Tuning an antibody Fv against the ParE toxin

The binder covers a mostly helical face of ParE, the toxin of a type II toxin-antitoxin system (parDE) from Cytophagales. Lysines and arginines lie among hydrophobic side chains here, with a loop and a stretch of strand alongside. The structures and outcomes that follow are all computed, and none has been measured in the laboratory.

Target sequence: MIYSIKLLPEARFDIKKIMEWYNEEKPGLGKGFYLALKSRLDYIRRYPLHFQVSYRDVRSILLEKFPYQVHYRIEETEGLIVVLAITHTSRDPRVWKSKT

Starting design: VH: QVQLVQSGAEVKKPGASVKVSCKASGYDFTYDEAHWVRQAPGQGLEWMGYINLDSGDTKYAQNFQDRVTMTRDTSISTAYMELSRLRSDDTAVYYCARGPGSTSILALDYWGQGTTVTVSS VL: DIVMSQSPSSLSASVGDRVTITCKSSQSLSGWSIGDELLAWYQQKPGKSPKLLIYWIDDRQSGVPDRFSGSGSGTDFTLTISSLQPEDFATYYCQQDDGIYTFGQGTKLEIK

Co-folded model of the target and the binder:
């Protein structure tokens, strides 16, 4: 079963801010981040239970090549993965836990 | 302000090729995707494909795959679209547009003025 | 390829009216990618290039008046103009990006 993805507004905002930050470092790098995120989310749609729960019912997965992780929840009844936040790996966990 | 300036109008015979250019004014286009979209008279917008000006990577719409070639010259921040084996139904305005690259906007945020290509016998 | 179908094909309206234009995709946009639903709206006036209004469903491009808004999810998307102005009479296109771009066939908005 392949799950659908829902990006919460806060997660969409995180993506835009991260892309802007990377484009300020190097033009075009923001799209590189977006594509890495897209690839990682496609993986969790196919294997939603593959990664361990990190906090309550929230799971986290690292991106390849970027120091960011995706925090998501599985809504099994609806076949839905809800992306809560995308955070830098060294960021205080309280930032994304408050979004749950 | 970003401006995309395209080459001038062309009149071609069936079976010929046309090459349209697109150059950014006052702005370095080399990290962006250049997209090409055409519009036949009285018709809607039809996406043809893009080229990433930095890598040279291309992606073409299926119905243009055999006839379109997109290239670039990074030294002058210019994208090119060449359409071969022209037919009368290729008569259209051809637009270039800036796609994702240096911006976080995941859409076609600036468009050239268009290049009219007329194919007639 | 995903087909984008707009409705209505044309409509007539008066200045000050609230207008809604819809766009339907042949497949759920969230079912093919990361659920980012990359859906954009463009305005085109006769003899002019298209102009980006809205991207990512509901994000307004810089310089676009706040009377323009987008909404929707899955297969059903809407552009709303809350109070028409004289300069809003144009053709409107939706466009999806799932790795390739496809446009709706357009909606012509005319003065009543």

Numbering runs sequentially along each chain, without an antibody scheme. Binder residues carry the label VH or VL, and unlabelled residues belong to ParE. Each step makes a mutation in the running best, which at first is the starting design.

VL L38Y, in CDR-L1, ranks worse than the start. The leucine rests against ParE Tyr34, whereas the tyrosine variant cannot be placed on the target with confidence. A larger ring with a polar tip may fit poorly in this space, and the leucine stays.

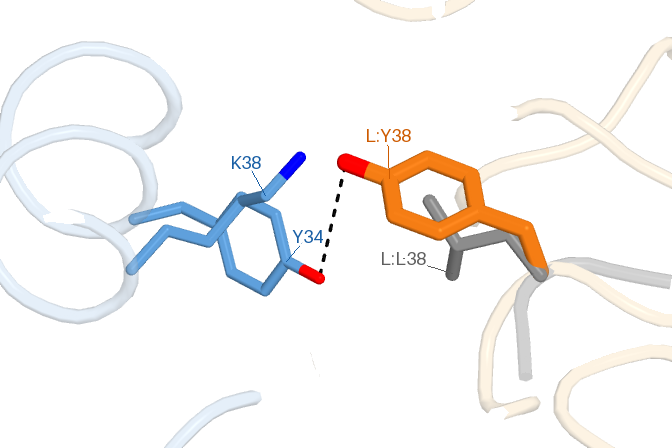
VL L38Y near ParE Tyr34 and Lys38, with the old side chain gray, the new one orange and the target's residues blue. Each close-up shows one of several predicted models, with close polar atoms joined by dashes; the text goes by what most predictions agree on, which may be fewer bonds.

With VH Y31N, in CDR-H1, predicted affinity is about unchanged. Asparagine lies against ParE Pro27 as tyrosine does, so this contact does not seem to need a ring. Elsewhere, gains such as a salt bridge from VL Glu37 to Arg12 accompany losses such as the hydrogen bond from VL Asp36 to Tyr34. The mutation is not kept.

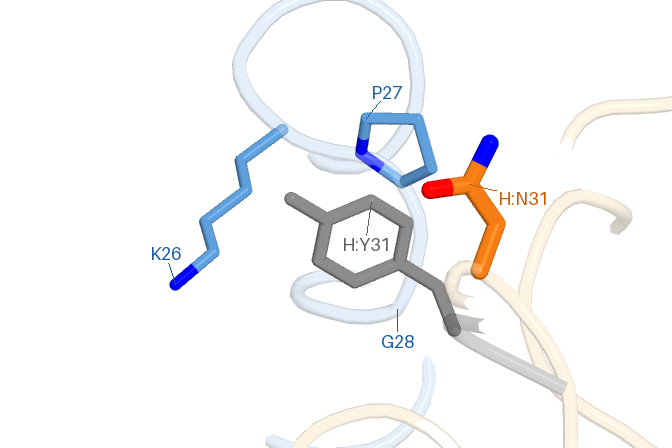
VH Y31N beside ParE Lys26, Pro27 and Gly28.

VL W56M, in CDR-L2, scores far below the running best. Tryptophan spreads across ParE Arg12, Ile15 and Lys16, and its backbone hydrogen-bonds to Arg12. With methionine, no reliable binding arrangement emerges. A thin, flexible side chain probably cannot replace a broad ring lying across neighbouring turns of a helix.

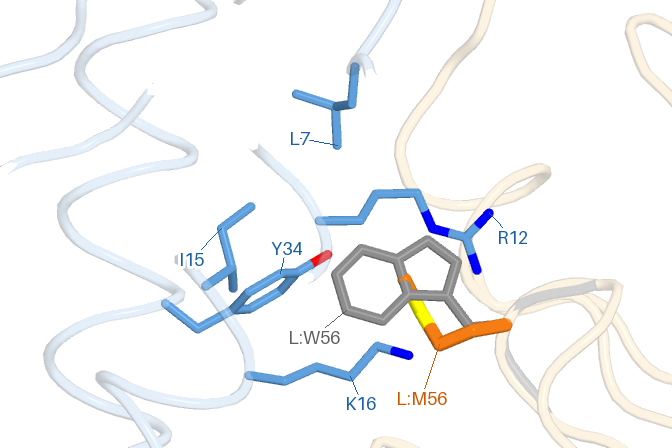
VL W56M, laid onto the earlier design's pose, with ParE Leu7, Arg12, Ile15, Lys16 and Tyr34.

In CDR-H3, VH S102G makes predicted affinity fall sharply. The serine only grazes ParE Asn23, Pro27 and Gly28, so its contacts do not explain a loss this large. The variant's placement is uncertain, and one possibility is that glycine's backbone freedom unsettles the loop.

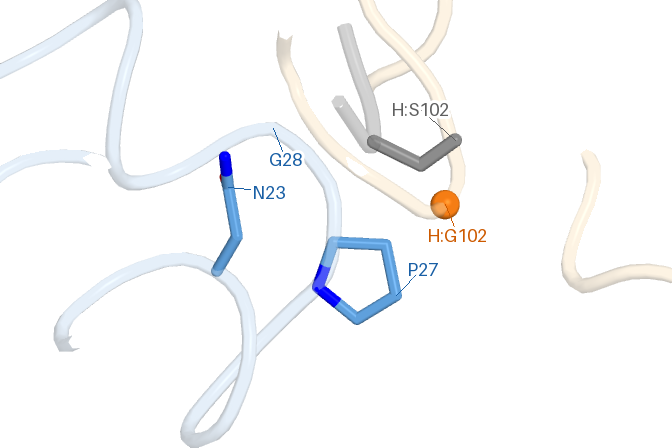
VH S102G with ParE Asn23, Pro27 and Gly28.

VH G99E, also in CDR-H3, ranks far better than the start. Glycine has no lasting contact with the target, while glutamate forms a salt bridge with ParE Lys31, already a partner of VH Glu33. VH Leu106 replaces VH Pro100 against that lysine, and VL Glu37 gains contact with Leu7 and a salt bridge with Arg12. The added charge pairing is the likeliest reason for the gain. This design becomes the running best.

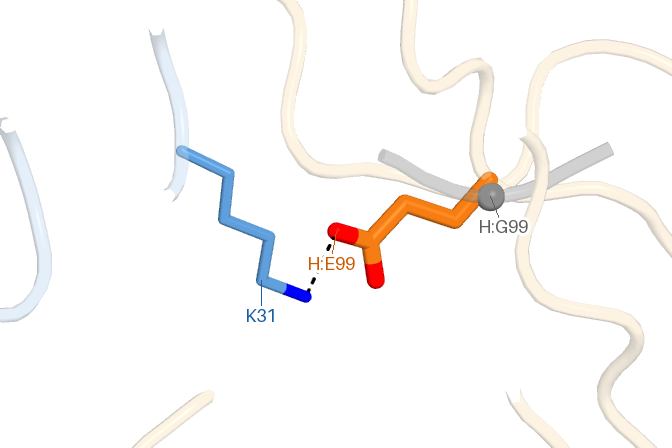
VH G99E and ParE Lys31.

Two positions along, VH G101T scores below the new running best. The backbone hydrogen bond with ParE Gly28 survives, and threonine adds packing against Gly28 and a bond from its own backbone to Asn23. These contacts do not account for the decline. Perhaps the loop takes a shape that is easy for glycine but strained for a branched residue.

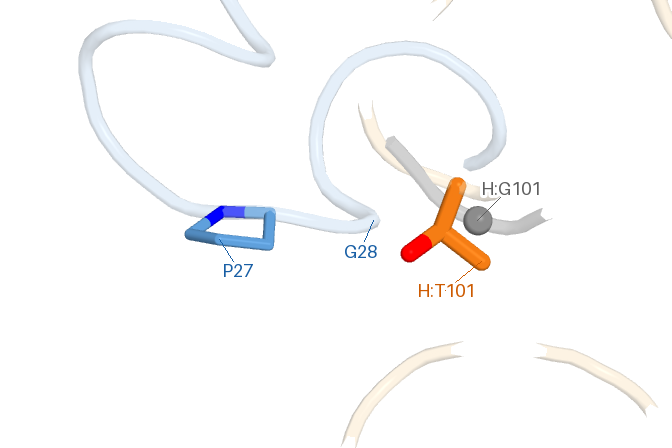
VH G101T next to ParE Pro27 and Gly28.

VL W32Q, in CDR-L1, ranks about level with the running best. Tryptophan only brushes ParE Arg45, and glutamine hydrogen-bonds to it through the backbone. Neither side chain appears to contribute much in this setting, and tryptophan is retained.

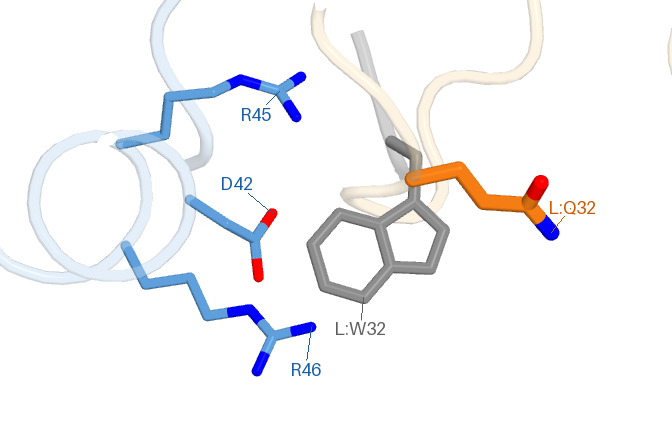
VL W32Q near ParE Asp42, Arg45 and Arg46.

With VL E37R, in the same loop, predicted affinity falls. Glutamate lies against ParE Leu7 and Arg12 and makes a salt bridge with the latter, while arginine holds no stable contact. Reversing the charge removes an attraction and probably introduces repulsion from Arg12.

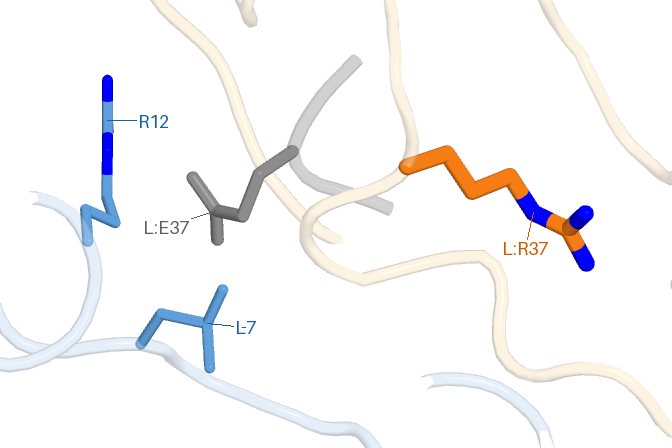
VL E37R with ParE Leu7 and Arg12.

VH L106K, in CDR-H3, ranks worse. Leucine sits among ParE Met19, Lys31 and Tyr34, and lysine keeps only Tyr34. The salt bridge from VH Glu99 to Lys31 also disappears, as do the backbone hydrogen bonds from VH Gly101 to Gly28 and from VH Thr103 to Asn23. A positive charge in a largely hydrophobic spot, beside a target lysine, seems to disturb much of the loop.

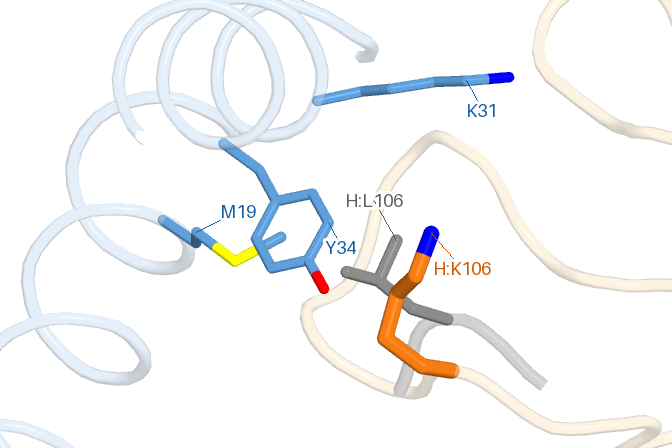
VH L106K among ParE Met19, Lys31 and Tyr34.

Back in CDR-L1, VL E37Y scores above the running best. Tyrosine gives up the salt bridge with ParE Arg12, but lies along the strand residues Ile5, Lys6 and Leu7 and hydrogen-bonds to the Leu7 backbone. Nearby, VL Trp32 gains a hydrogen bond to the Ile5 backbone and contact with Leu80, although VL Trp56 loses touch with Tyr34. A closer fit to the strand apparently outweighs the lost charge pair. The mutation is carried forward with VH G99E.

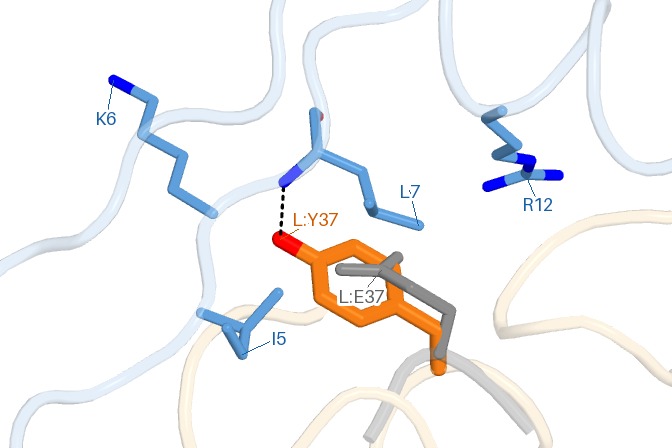
VL E37Y alongside ParE Ile5, Lys6, Leu7 and Arg12.

VL I57L, in CDR-L2, lowers predicted affinity. Isoleucine makes only glancing contact with ParE Arg12, and leucine has none that persists. The larger change is at VL Trp32, which loses its packing against Ser4 and Leu80 and its side-chain bond to Ile5. The isoleucine may therefore act indirectly, by supporting CDR-L1.

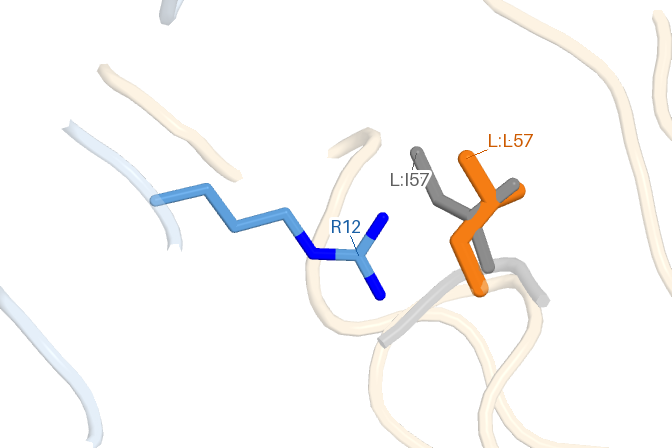
VL I57L and ParE Arg12.

VL W32Q, now made with VL Tyr37 in place, again ranks about the same. Glutamine lacks the ring's contact with ParE Leu80 and its hydrogen bond to Ile5, yet it still touches Ser4 and keeps the bonds from its own backbone to Ser4, Ile5 and Arg45. This suggests that the main chain does most of the work here. The running best is unchanged.

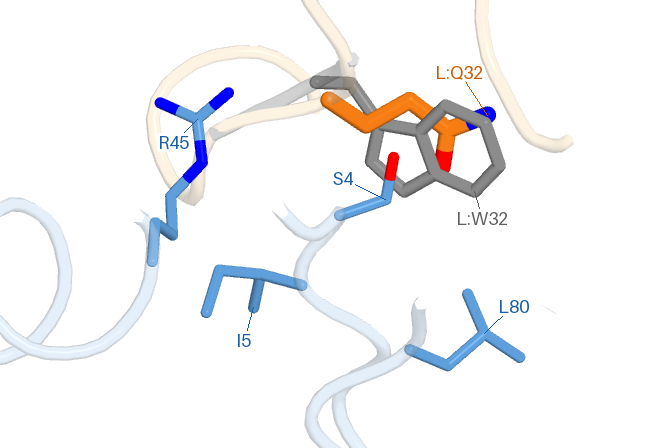
VL W32Q with ParE Ser4, Ile5, Arg45 and Leu80.

For VL G35D, also in CDR-L1, predicted affinity holds steady. Glycine scarcely reaches ParE Tyr34, whereas aspartate hydrogen-bonds to it and forms a salt bridge with Lys38. However, VL Asp98 loses its own bridge to Lys38. The lysine in effect changes partners, which may be why the new contacts bring no net gain. Glycine stays.

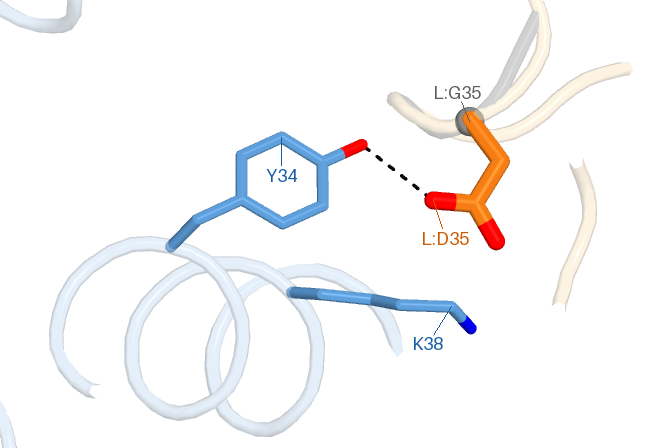
VL G35D beside ParE Tyr34 and Lys38.

VL Y37I ranks far worse than the running best. Tyrosine's contacts with ParE Ile5, Lys6 and Leu7 vanish, leaving isoleucine with a marginal touch on Tyr34. VL Trp32 loses its backbone bonds to Ser4 and Ile5, and VH Ser104 comes away from Lys16. Hydrophobicity alone seems insufficient, since a short, branched side chain offers neither tyrosine's reach nor its hydroxyl.

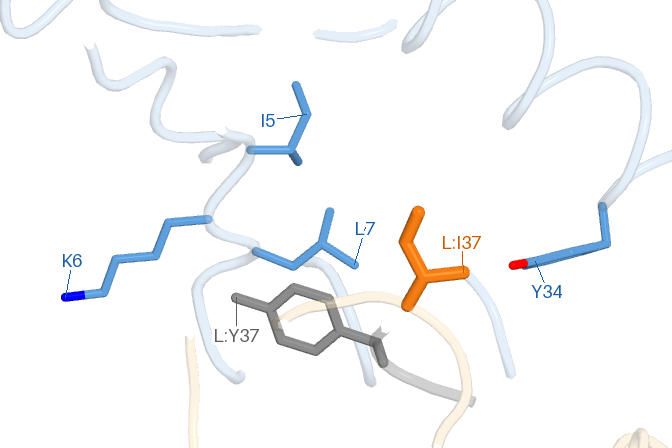
VL Y37I with ParE Ile5, Lys6, Leu7 and Tyr34.

VH I105S, in CDR-H3, scores on a par with the running best. Neither residue engages the target consistently, which probably explains why so different a side chain is tolerated. A hydrogen bond appears between VL Tyr101 and ParE Lys31 without evident benefit, and the mutation is left behind.

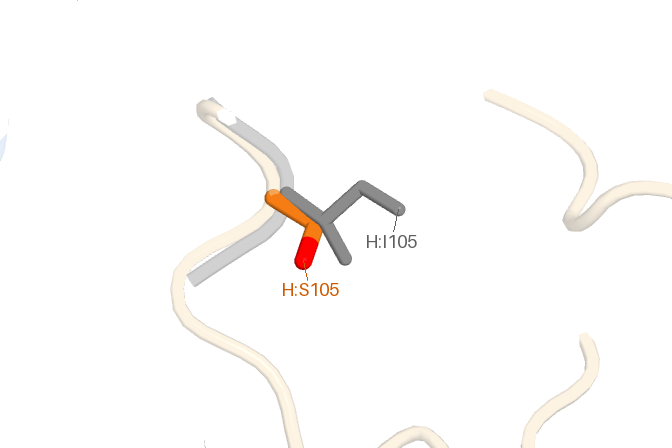
VH I105S, with no target residue close enough to be drawn.

In CDR-L1, VL S33T leaves predicted affinity about where it is. Serine and threonine both rest against ParE Arg45, and the extra methyl group appears neither to help nor to crowd it. Serine remains.

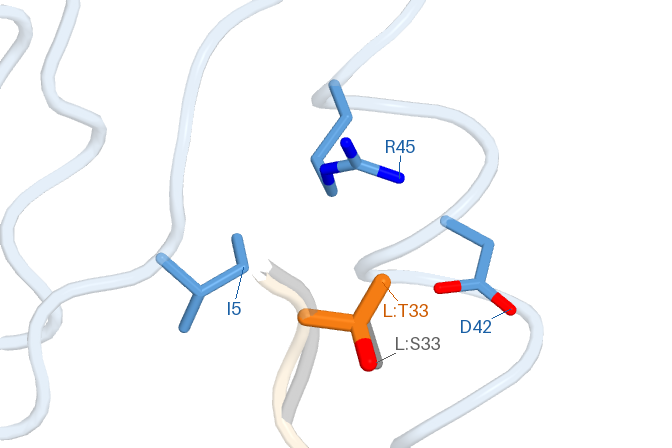
VL S33T near ParE Ile5, Asp42 and Arg45.

Next door, VL W32Y roughly ties with the running best. Tyrosine lies against ParE Ser4 and Ile5, without tryptophan's Leu80 contact or side-chain hydrogen bond. The bonds from its backbone to Ser4, Ile5 and Arg45 persist, as they do with glutamine, again pointing to the main chain. The mutation is not adopted.

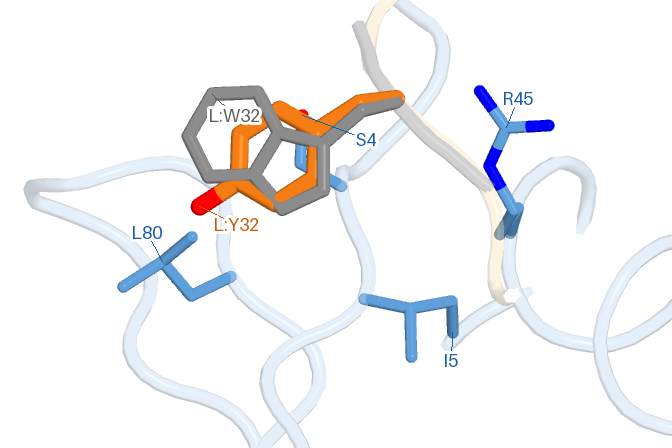
VL W32Y with ParE Ser4, Ile5, Arg45 and Leu80.

VL Y37D scores below the running best. Aspartate touches ParE Leu7 and Arg12, but loses Ile5, Lys6 and the hydrogen bond to the Leu7 backbone, and it does not recover glutamate's salt bridge. VL Trp32 also loses its side-chain bond to Ile5, and VL Asp59 its bridge to Arg12. Aspartate is probably too short to cover the strand, although its charge may suit the neighbourhood of Arg12 better than isoleucine does.

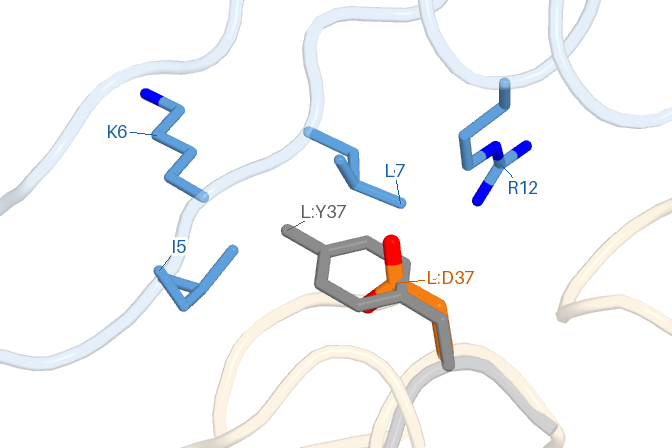
VL Y37D alongside ParE Ile5, Lys6, Leu7 and Arg12.

The best design overall is VH G99E/VL E37Y. It ranks far better than the start, and its interface is predicted with confidence.

Final design: VH: QVQLVQSGAEVKKPGASVKVSCKASGYDFTYDEAHWVRQAPGQGLEWMGYINLDSGDTKYAQNFQDRVTMTRDTSISTAYMELSRLRSDDTAVYYCAREPGSTSILALDYWGQGTTVTVSS VL: DIVMSQSPSSLSASVGDRVTITCKSSQSLSGWSIGDYLLAWYQQKPGKSPKLLIYWIDDRQSGVPDRFSGSGSGTDFTLTISSLQPEDFATYYCQQDDGIYTFGQGTKLEIK

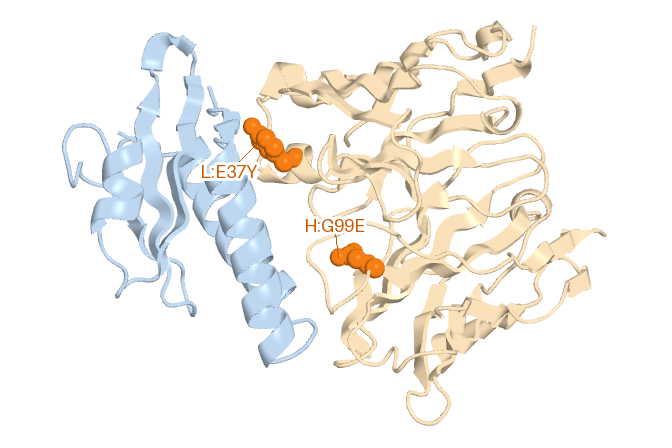
The whole final complex, with ParE pale blue, the binder pale orange and the side chains of VH G99E/VL E37Y as orange spheres.

Against this target, the predictions favor acidic side chains facing ParE's basic ones. VH Glu33 and VH Glu99 share Lys31, and adding the latter brings a large rise in predicted affinity. The final model also pairs VH Asp54 with Lys26, VL Asp58 with Arg12, VL Asp59 with Arg12 and Lys16, and VL Asp98 with Lys38, though no step mutates these aspartates. An extra acid that merely displaces another offers no predicted advantage.

Between the charges, the predictions favor well-fitted aromatic and hydrophobic residues: tyrosine at VL 37 along the strand from Ile5 to Leu7, tryptophan at VL 56 across Arg12, Ile15 and Lys16, and leucines at VL 38 and VH 106 against Tyr34. They also favor keeping VH Gly101, VH Ser102 and VL Ile57, probably for the loop shapes they support. VH 31, VH 105, VL 32, VL 33 and VL 35 tolerate the replacements tried. The changes to avoid, on these predictions, are a positive charge at VL 37 or VH 106, a smaller side chain in place of the ring at VL 37 or VL 56, and a bulky ring at VL 38.